This is the target, a 2Fe-2S ferredoxin-type domain-containing protein from an unclassified Hyphomicrobium: MKIHIYLADGSHFQREAIAGLRLLDLLRMYGFPVKAECGGACVCGTCHIRIPERWQHVLPPPTDEELAKLDDIPTADEASRLACQIETTNEMDGLEFEIQPDSLVQTYWVAG

And this is the binder we started from, a minibinder of 65 residues: SSEELMEKGENGFIDTFRKMAKAKGISDEQIEKYVKVIRDIFEVNRDNPAAAIANGFKMVILILQ

A model of the two together, with the target as the first chain:
């Protein structure tokens, strides 16, 4: 199946995907510099993506823990999910989503 | 050329993966679905063979653990 990954600058990437993987793992496997400080345990809220309304029906509902983490993200809205909480399924063939800028590794390093 | 080396490395990686996956009892149909993803990892890293191998190993670890 195919997925469509967008960056905030309008960049678009089409990638092969397979059911049964966490979306976060798939993104990192393709070399997208997505933060995953908690190793995918979904306790840090660093894998923020936005999914269009037309695709929301194929997603599992977010847990209370995911919702609490999303509430800590100033830019999050009703389309926001954490990539570590989404396991791919065959119903997601053609899935479109945007990696949020706050989930990408910054090129700036802040000392100390 | 670097393209020829990448293609030979990709095919060798995939052949090794197929053998390991068959030994784990994964069906031929499912193996070919995984191979499609592995080929795409190599395509997006066509200018960086080391990254292609590293990201391919991440995929293999996730599948065969």
């Amino acid at each position: 199946m195919k997925i469509h990954i967008y960056l905030a600058d309008g960049s678009h990437f089409q990638r092969e995907a397979i059911a049964g993987l966490r979306l976060l793992d798939l993104l990192r496997m393709y070399g997208f510099p997505v933060k995953a400080e908690c190793g995918g345990a979904c306790v840090c809220g660093t894998c923020h993506i936005r999914i269009p309304e037309r695709w929301q029906h194929v997603l599992p509902p977010p847990t209370d823990e995911e919702l609490a983490k999303l509430d800590d993200i100033p830019t999050a809205d009703e389309a926001s999910r954490l990539a570590c909480q989404i396991e791919t399924t065959n119903e997601m063939d053609g899935l479109e989503f945007e990696i949020q800028p706050d989930s990408l590794v910054q090129t700036y390093w802040v000392a100390g | 050329s670097s393209e020829e080396l990448m293609e030979k490395g990709e095919n060798g990686f995939i052949d090794t993966f197929r053998k390991m996956a068959k030994a784990k009892g994964i069906s031929d149909e499912q193996i070919e679905k995984y191979v499609k993803v592995i080929r795409d990892i190599f395509e997006v890293n066509r200018d960086n063979p080391a990254a292609a191998i590293a990201n391919g190993f991440k995929m293999v670890i996730l599948i065969l653990q």

Domains of this family typically hold an iron-sulfur cluster and pass electrons along. Everything I say here about poses, contacts and binding comes from computer prediction, and none of it has been measured at the bench.

The site sits where several pieces of the target meet. Strand residues Q14, R15, E16 and A17 run into a loop carrying I18 and L21. Next to them is a helix with D25, R28, M29 and Y30, and the loop residues A111 and G112 lie at the edge. So there is a greasy centre, I18, L21 and M29, with charged and polar groups around it.

The starting binder met this surface with two helices. From helix 2, Y34 touched I18, K36 lay against E16, V37 covered E16, A17 and I18, I41 sat on M29 and Y30, and V44 leaned on R15. D40, also on helix 2, hydrogen-bonded to Y30 and to the backbone of E16. From helix 3, N55 hydrogen-bonded to the backbone of M29, M59 touched L21 and M29, and L62 rested near D25. Each design below changed the baseline, meaning the best binder so far.

## Design 1: E4→A

The first mutation was in helix 1 of the binder, where E4 had no steady contact with the target. It swapped a charged side chain for a small, neutral one. Scoring of E4→A placed it level with the baseline in predicted binding, so the starting binder stayed in place. A4 had no steady contact either. The likely reason is simply that this position faces away from the site.

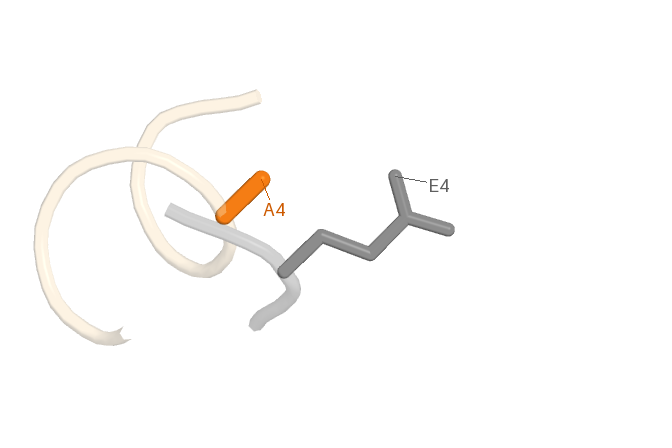
The E4→A mutation in close-up, with the old side chain in gray and the new one in orange; no target residue is near enough to be drawn in blue. Each close-up shows one of several predicted models, with close polar atoms joined by dashes; the description keeps to bonds found in a majority of the models.

## Design 2: M59→F

M59, on helix 3, touched the target's L21 and M29. This mutation replaced a flexible greasy chain with a flat aromatic ring. The M59→F variant was predicted to be better able to bind the target, and it became the new baseline. F59 kept L21 and M29 and added I18. Nearby, K33 gained a contact with I18 and I63 gained one with L21, while V37 let go of I18. My inference is that the broad, nonpolar ring covered more of the greasy centre than methionine had.

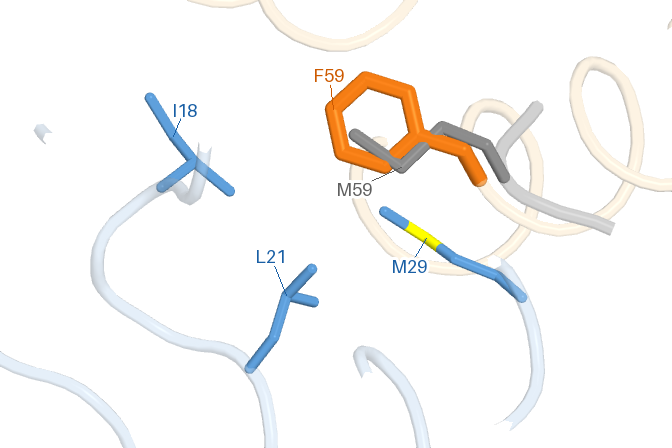
M59→F beside the target's I18, L21 and M29.

## Design 3: I41→L with K58→M

Two mutations came together here. I41, on helix 2, touched the target's M29 and Y30. K58, on helix 3, had no steady contact. According to the structural model, the pair increased binding to the target, and both mutations were carried into the baseline. L41 kept the same two partners, and M58 now reached M29. An extra nonpolar contact with M29 may have helped, but nothing here separates the two mutations, so neither can claim the gain.

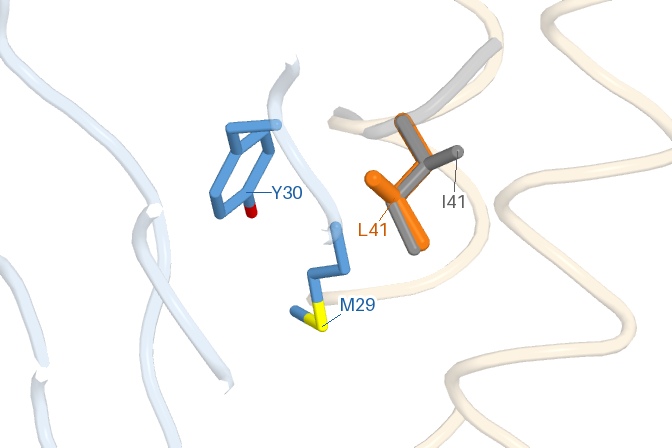
The I41→L mutation, with the target's M29 and Y30.

## Design 4: N55→K

N55, on helix 3, hydrogen-bonded to the backbone of the target's M29 and lay against that residue. The mutation put a long, positively charged chain there. When we introduced N55→K, what we saw was steady predicted binding, and the baseline was unchanged. K55 only grazed R28 and M29, the hydrogen bond was gone, and I63 lost L21. The contacts alone would have suggested a loss, so they don't explain this result. It does suggest that the asparagine's hydrogen bond was worth little in the model.

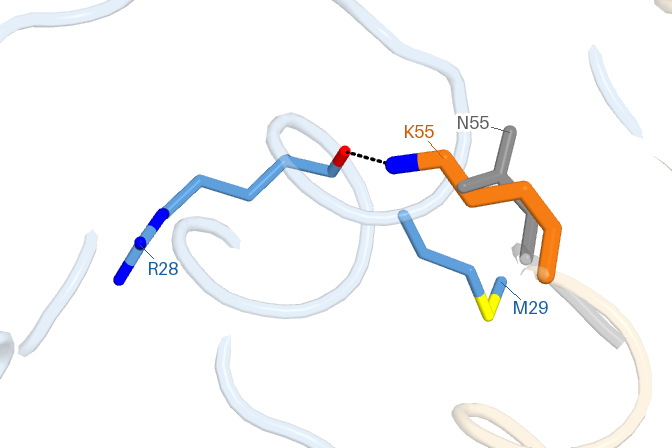
N55→K near the target's R28 and M29.

## Design 5: K36→Y

K36, on helix 2, lay against the target's E16, a pairing of opposite charges. Tyrosine brought a bulky aromatic ring with a polar tip. With K36→Y in place, the complex was predicted to be far less stable, and we kept the baseline. Y36 still touched E16 and even hydrogen-bonded to it. But V37 moved its contact from E16 to M29, N55 lost its hydrogen bond to the backbone of M29, and M58 lost M29. The ring's bulk probably disturbed the fit around it, and one new hydrogen bond did not make up for that.

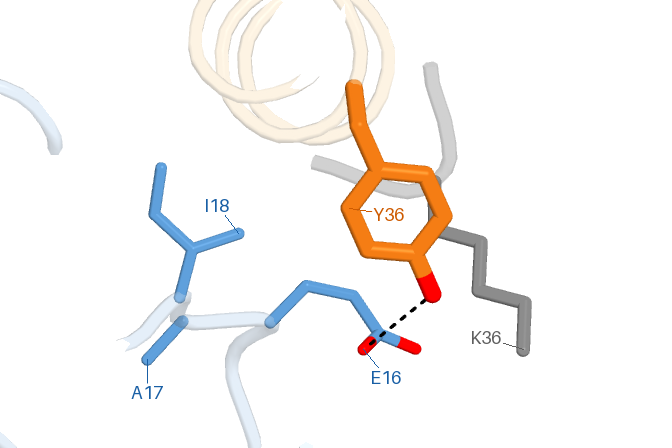
K36→Y facing the target's E16, A17 and I18.

## Design 6: V37→L

V37, one step along helix 2, touched the target's E16 and A17. Leucine is just as greasy but slightly larger. Scoring of V37→L against the target placed it far below the baseline in predicted binding, so valine stayed. On paper L37 did more, touching E16, I18, L26, M29 and Y30. The cost showed up on helix 3, where M58 lost M29, F59 lost I18 and I63 lost L21. It looks as though the larger side chain took up room that the neighbouring helix had been using.

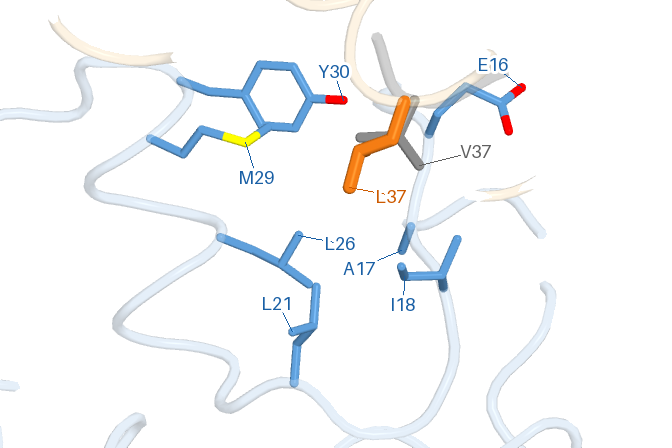
V37→L among target residues that include E16, A17, I18, M29 and Y30.

## Design 7: F59→R

We then came back to position 59, where F59 covered the target's I18, L21 and M29. The mutation exchanged that ring for a long chain with a positive charge. The F59→R variant was predicted to be far less able to bind the target, and the phenylalanine was retained. The model could not settle on a trustworthy pose, so there are no new contacts to read. A likely cause is that a charge sits poorly against three greasy residues.

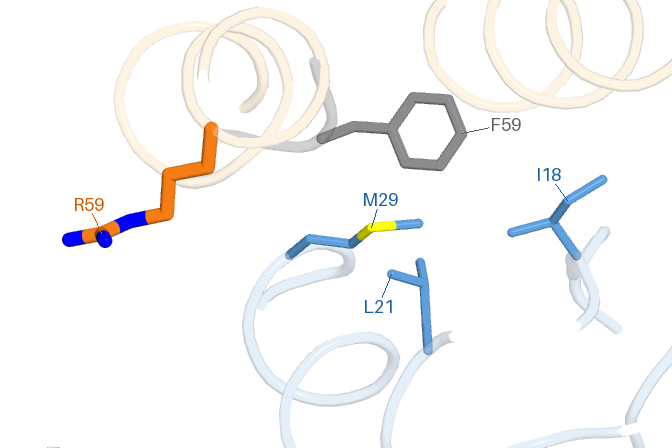
F59→R laid onto the earlier design's pose, with the target's I18, L21 and M29.

## Design 8: N55→G

Position 55 came up again, with N55 still hydrogen-bonded to the backbone of the target's M29. Glycine takes the side chain away altogether. According to the structural model, N55→G increased binding to the target, and it joined the baseline. G55 was left with only a slight touch on M29, while M58, close by on helix 3, picked up R28 as a partner. That new contact may be part of the story, but the contacts as a whole don't account for the gain.

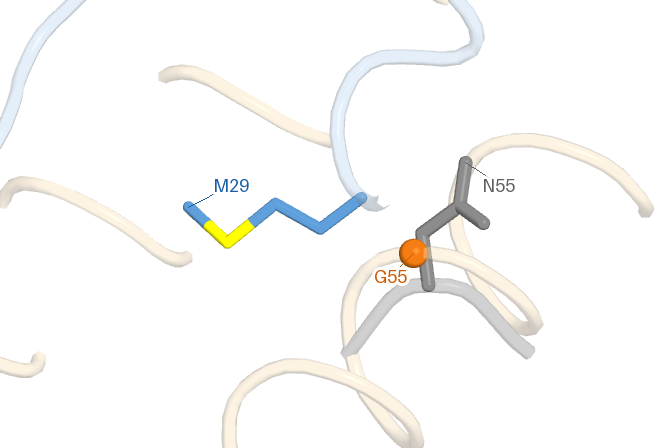
N55→G next to the target's M29.

## Design 9: M58→Q

M58 now touched the target's R28 and M29. Glutamine is also fairly long and uncharged, but polar. When we introduced M58→Q, we saw steady predicted binding, and the baseline kept its methionine. Q58 held on to M29 and lost R28. Keeping the M29 contact may have been enough, and a greasy side chain does not seem to be strictly required here.

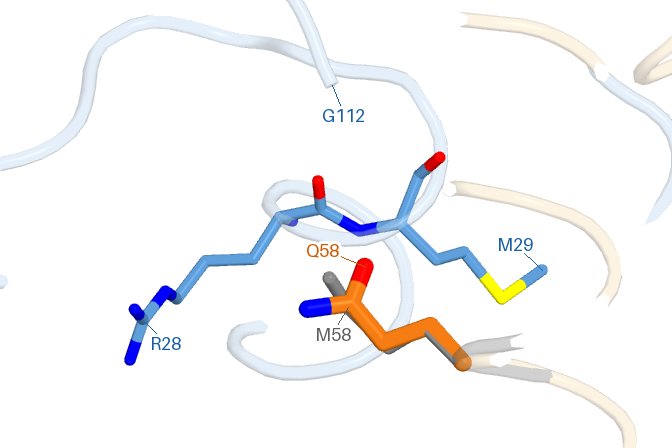
M58→Q with the target's R28, M29 and G112.

## Design 10: E43→D

E43, on helix 2, had no steady contact with the target. Aspartate carries the same charge on a shorter chain. With E43→D, the complex was predicted to be as stable as before, and the baseline stood. D43 had no steady contact either, which fits a small change made away from the interface.

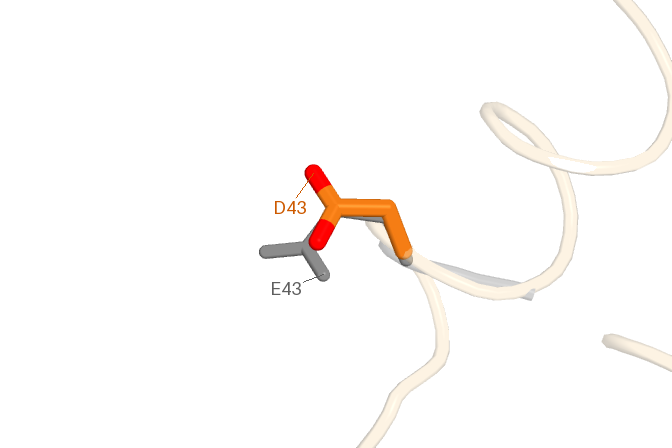
The E43→D mutation; no target residue is close enough to be drawn.

## Design 11: D40→F

D40, on helix 2, hydrogen-bonded to the target's Y30 and to the backbone of E16. Phenylalanine is large and greasy, and its side chain can do neither. Scoring of D40→F placed it far below the baseline in predicted binding, and aspartate was kept. F40 touched E16, A17, I18, L26 and M29, but the binder had settled into a different pose. The plain inference is that losing the polar, hydrogen-bonding side chain cost the original arrangement, and a longer list of greasy contacts did not repay it.

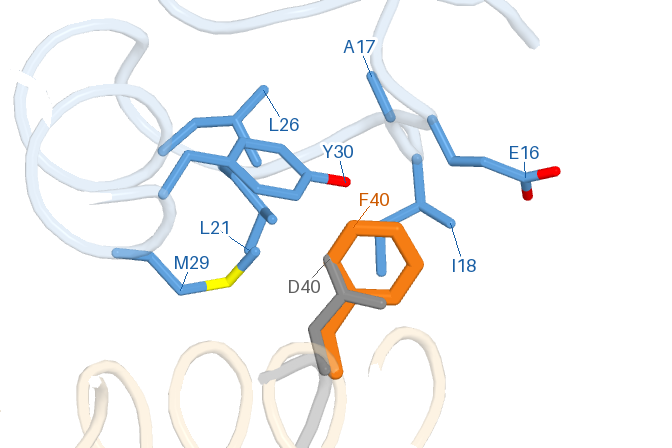
D40→F in its new pose with the old binder laid over it, near target residues including E16, I18, M29 and Y30.

## Design 12: L41→P with V44→I

This design changed two helix 2 residues. L41 touched the target's M29 and Y30, and V44 touched R15 and Y30. The double variant was predicted to be far less able to bind the target, so neither mutation went forward. No reliable pose came out. Proline tends to break helices, which makes it the natural suspect, but V44→I was never tried alone and its share is unknown.

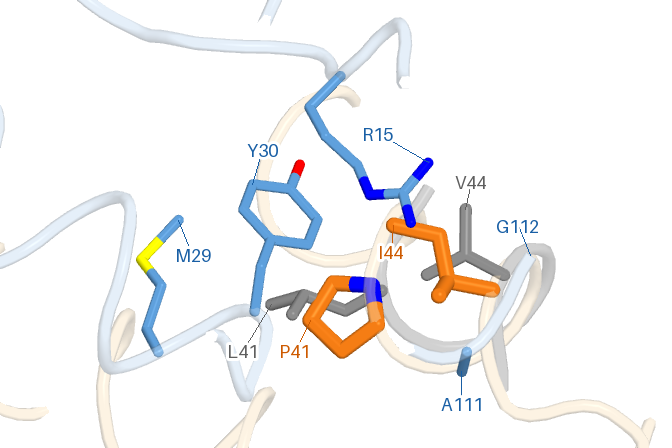
L41→P and V44→I laid onto the earlier design's pose, with target residues including R15, M29 and Y30.

## Design 13: F59→T with L62→R

Both mutations fell on helix 3. F59 covered the target's I18, L21 and M29, and L62 lay against D25. The first brought in a small, partly polar side chain, the second a long, charged one. According to the structural model, the pair greatly decreased binding to the target, and the baseline held. Again there was no dependable pose. Losing the ring over the greasy centre probably hurt, though the two effects can't be separated. Placing a positive charge near the negative D25 was not enough to rescue the design.

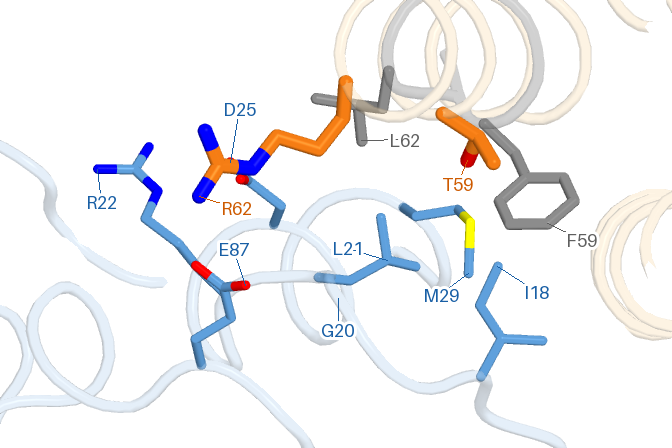
F59→T and L62→R, with target residues including I18, L21, D25 and M29.

## Design 14: K36→M

Back at position 36, K36 still lay against the target's E16. Methionine keeps much of lysine's length and drops the charge. When we introduced K36→M, predicted binding held steady, and lysine remained in the baseline. M36 touched E16 just as before. It seems the model asked for a side chain that fits beside E16 more than for a positive charge.

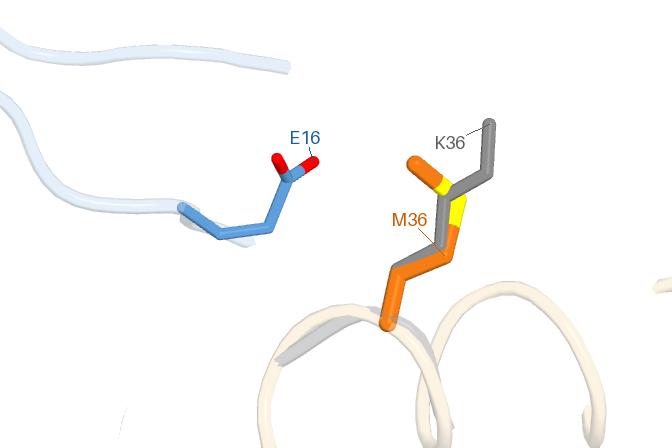
K36→M against the target's E16.

## Design 15: A23→S

A23, on helix 1, had no steady contact with the target. Serine adds one small polar group. With A23→S, the complex was predicted to be as stable as before, and the baseline did not move. S23 made no steady contact, so the surface had little means of noticing the change.

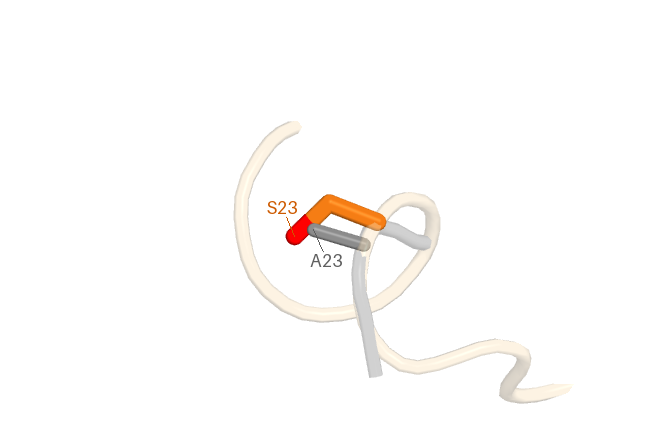
The A23→S mutation, with no target residue close enough to be drawn.

## Design 16: Q30→L

Q30, on helix 2, only brushed the target's I18. Leucine offered a greasy side chain to a greasy neighbour. Scoring of Q30→L placed it level with the baseline in predicted binding, and glutamine stayed. L30 only brushed I18 too. A better match in polarity probably counts for little when the two residues hardly meet.

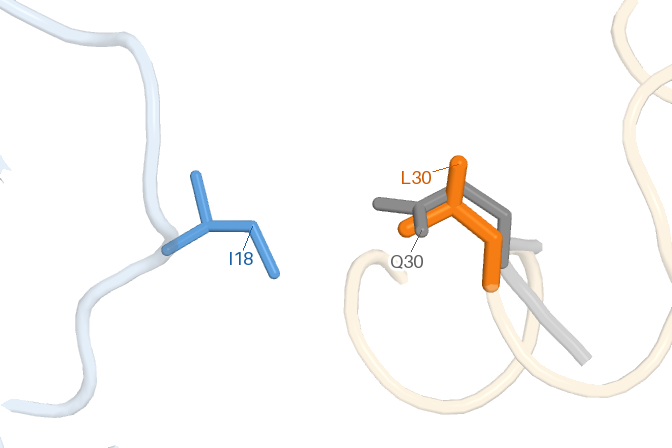
Q30→L near the target's I18.

## Design 17: L41→V with I63→K

L41 touched the target's M29 and Y30, while I63, on helix 3, made slight contact with L21. Valine is a shorter greasy residue, and lysine is long and charged. The double variant was predicted to be less able to bind the target, and the baseline was kept. V41 held both partners. K63 touched I18 and hydrogen-bonded to the backbone of A19, M58 gained D25, and L62 gained L21. So contacts were added while predicted binding fell, and the contacts don't explain it. Nor can we say which mutation did the harm.

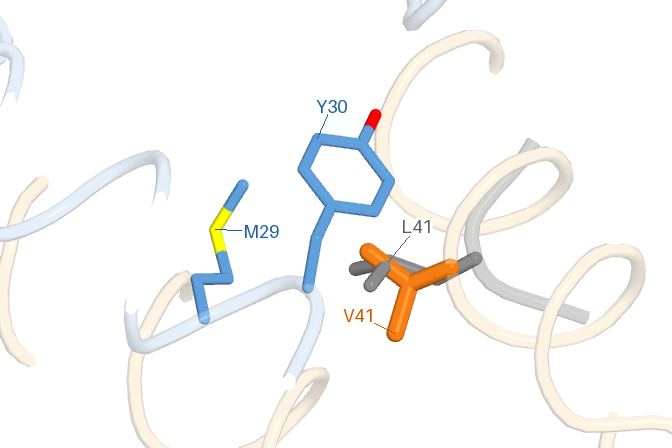
The L41→V mutation beside the target's M29 and Y30.

## Design 18: G55→A

G55 had only a slight touch on the target's M29. Alanine adds a single methyl group. According to the structural model, G55→A left binding to the target unaffected, and glycine stayed. A55 grazed M29 in the same way, so one more small group appears to be tolerated.

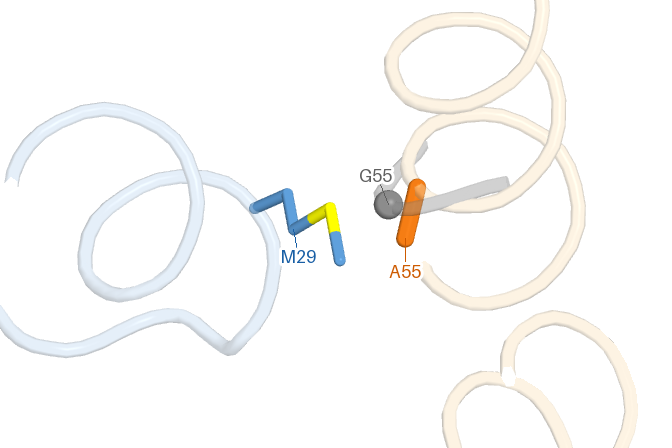
G55→A next to the target's M29.

## Design 19: K36→R

K36 lay against the target's E16. Arginine keeps the positive charge on a long chain with a broader tip. When we introduced K36→R, we saw steady predicted binding, and the baseline kept lysine. R36 touched E16 as lysine had, which fits a swap of like for like.

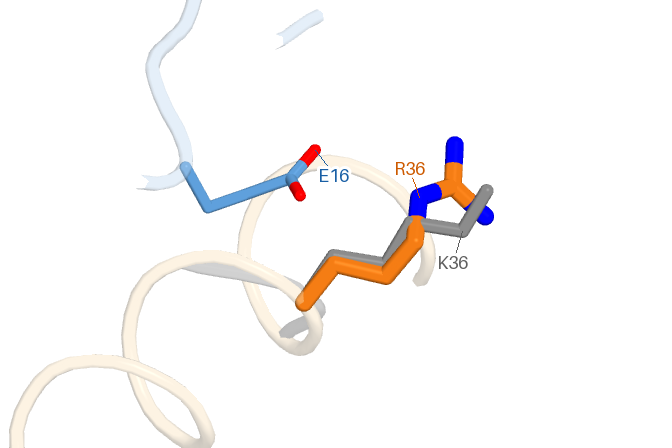
K36→R against the target's E16.

## Where the baseline ended

The overall best was the design from N55→G, which also carried M59→F, I41→L and K58→M. It was predicted to bind far better than the starting binder, with a confident modelled interface. Here is its sequence: SSEELMEKGENGFIDTFRKMAKAKGISDEQIEKYVKVIRDLFEVNRDNPAAAIAGGFMFVILILQ

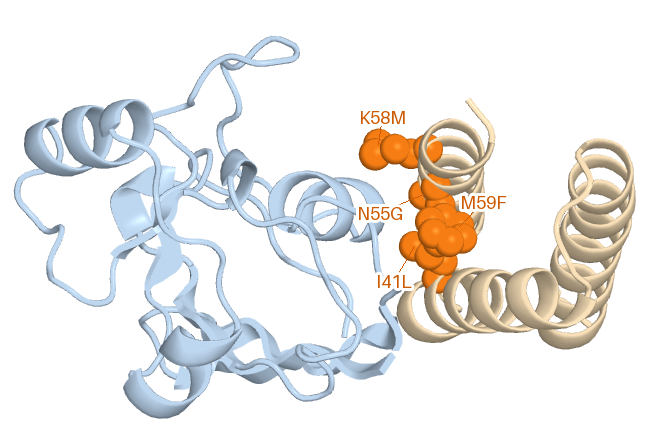
The whole final complex, target in pale blue and binder in pale orange, with the side chains that differ from the start shown as orange spheres.

## What this target wants from a binder

The predictions favor a greasy, aromatic side chain at position 59, over the target's I18, L21 and M29. Phenylalanine beat methionine there, and arginine alone was far worse. Threonine also fared badly, but only alongside L62→R.

On helix 2, they favor keeping D40, which hydrogen-bonds to Y30 and the backbone of E16, and keeping V37 compact, since even leucine cost a great deal. Position 36 accepted lysine, methionine or arginine beside E16, but not tyrosine. At position 41, leucine is the safe choice against M29 and Y30. Proline and valine appeared only in losing pairs, so the case against each is suggestive.

On helix 3, position 55 did best with almost no side chain: glycine beat asparagine, and alanine matched glycine. Position 58 took methionine or glutamine equally well near M29. L62, by D25, is best left alone, though its only test was in a pair.

What to avoid is a charge over the greasy centre, extra bulk where helix 2 lies close to the target, and trust in contact counts. Several variants touched more of the target and were still predicted to bind it less well.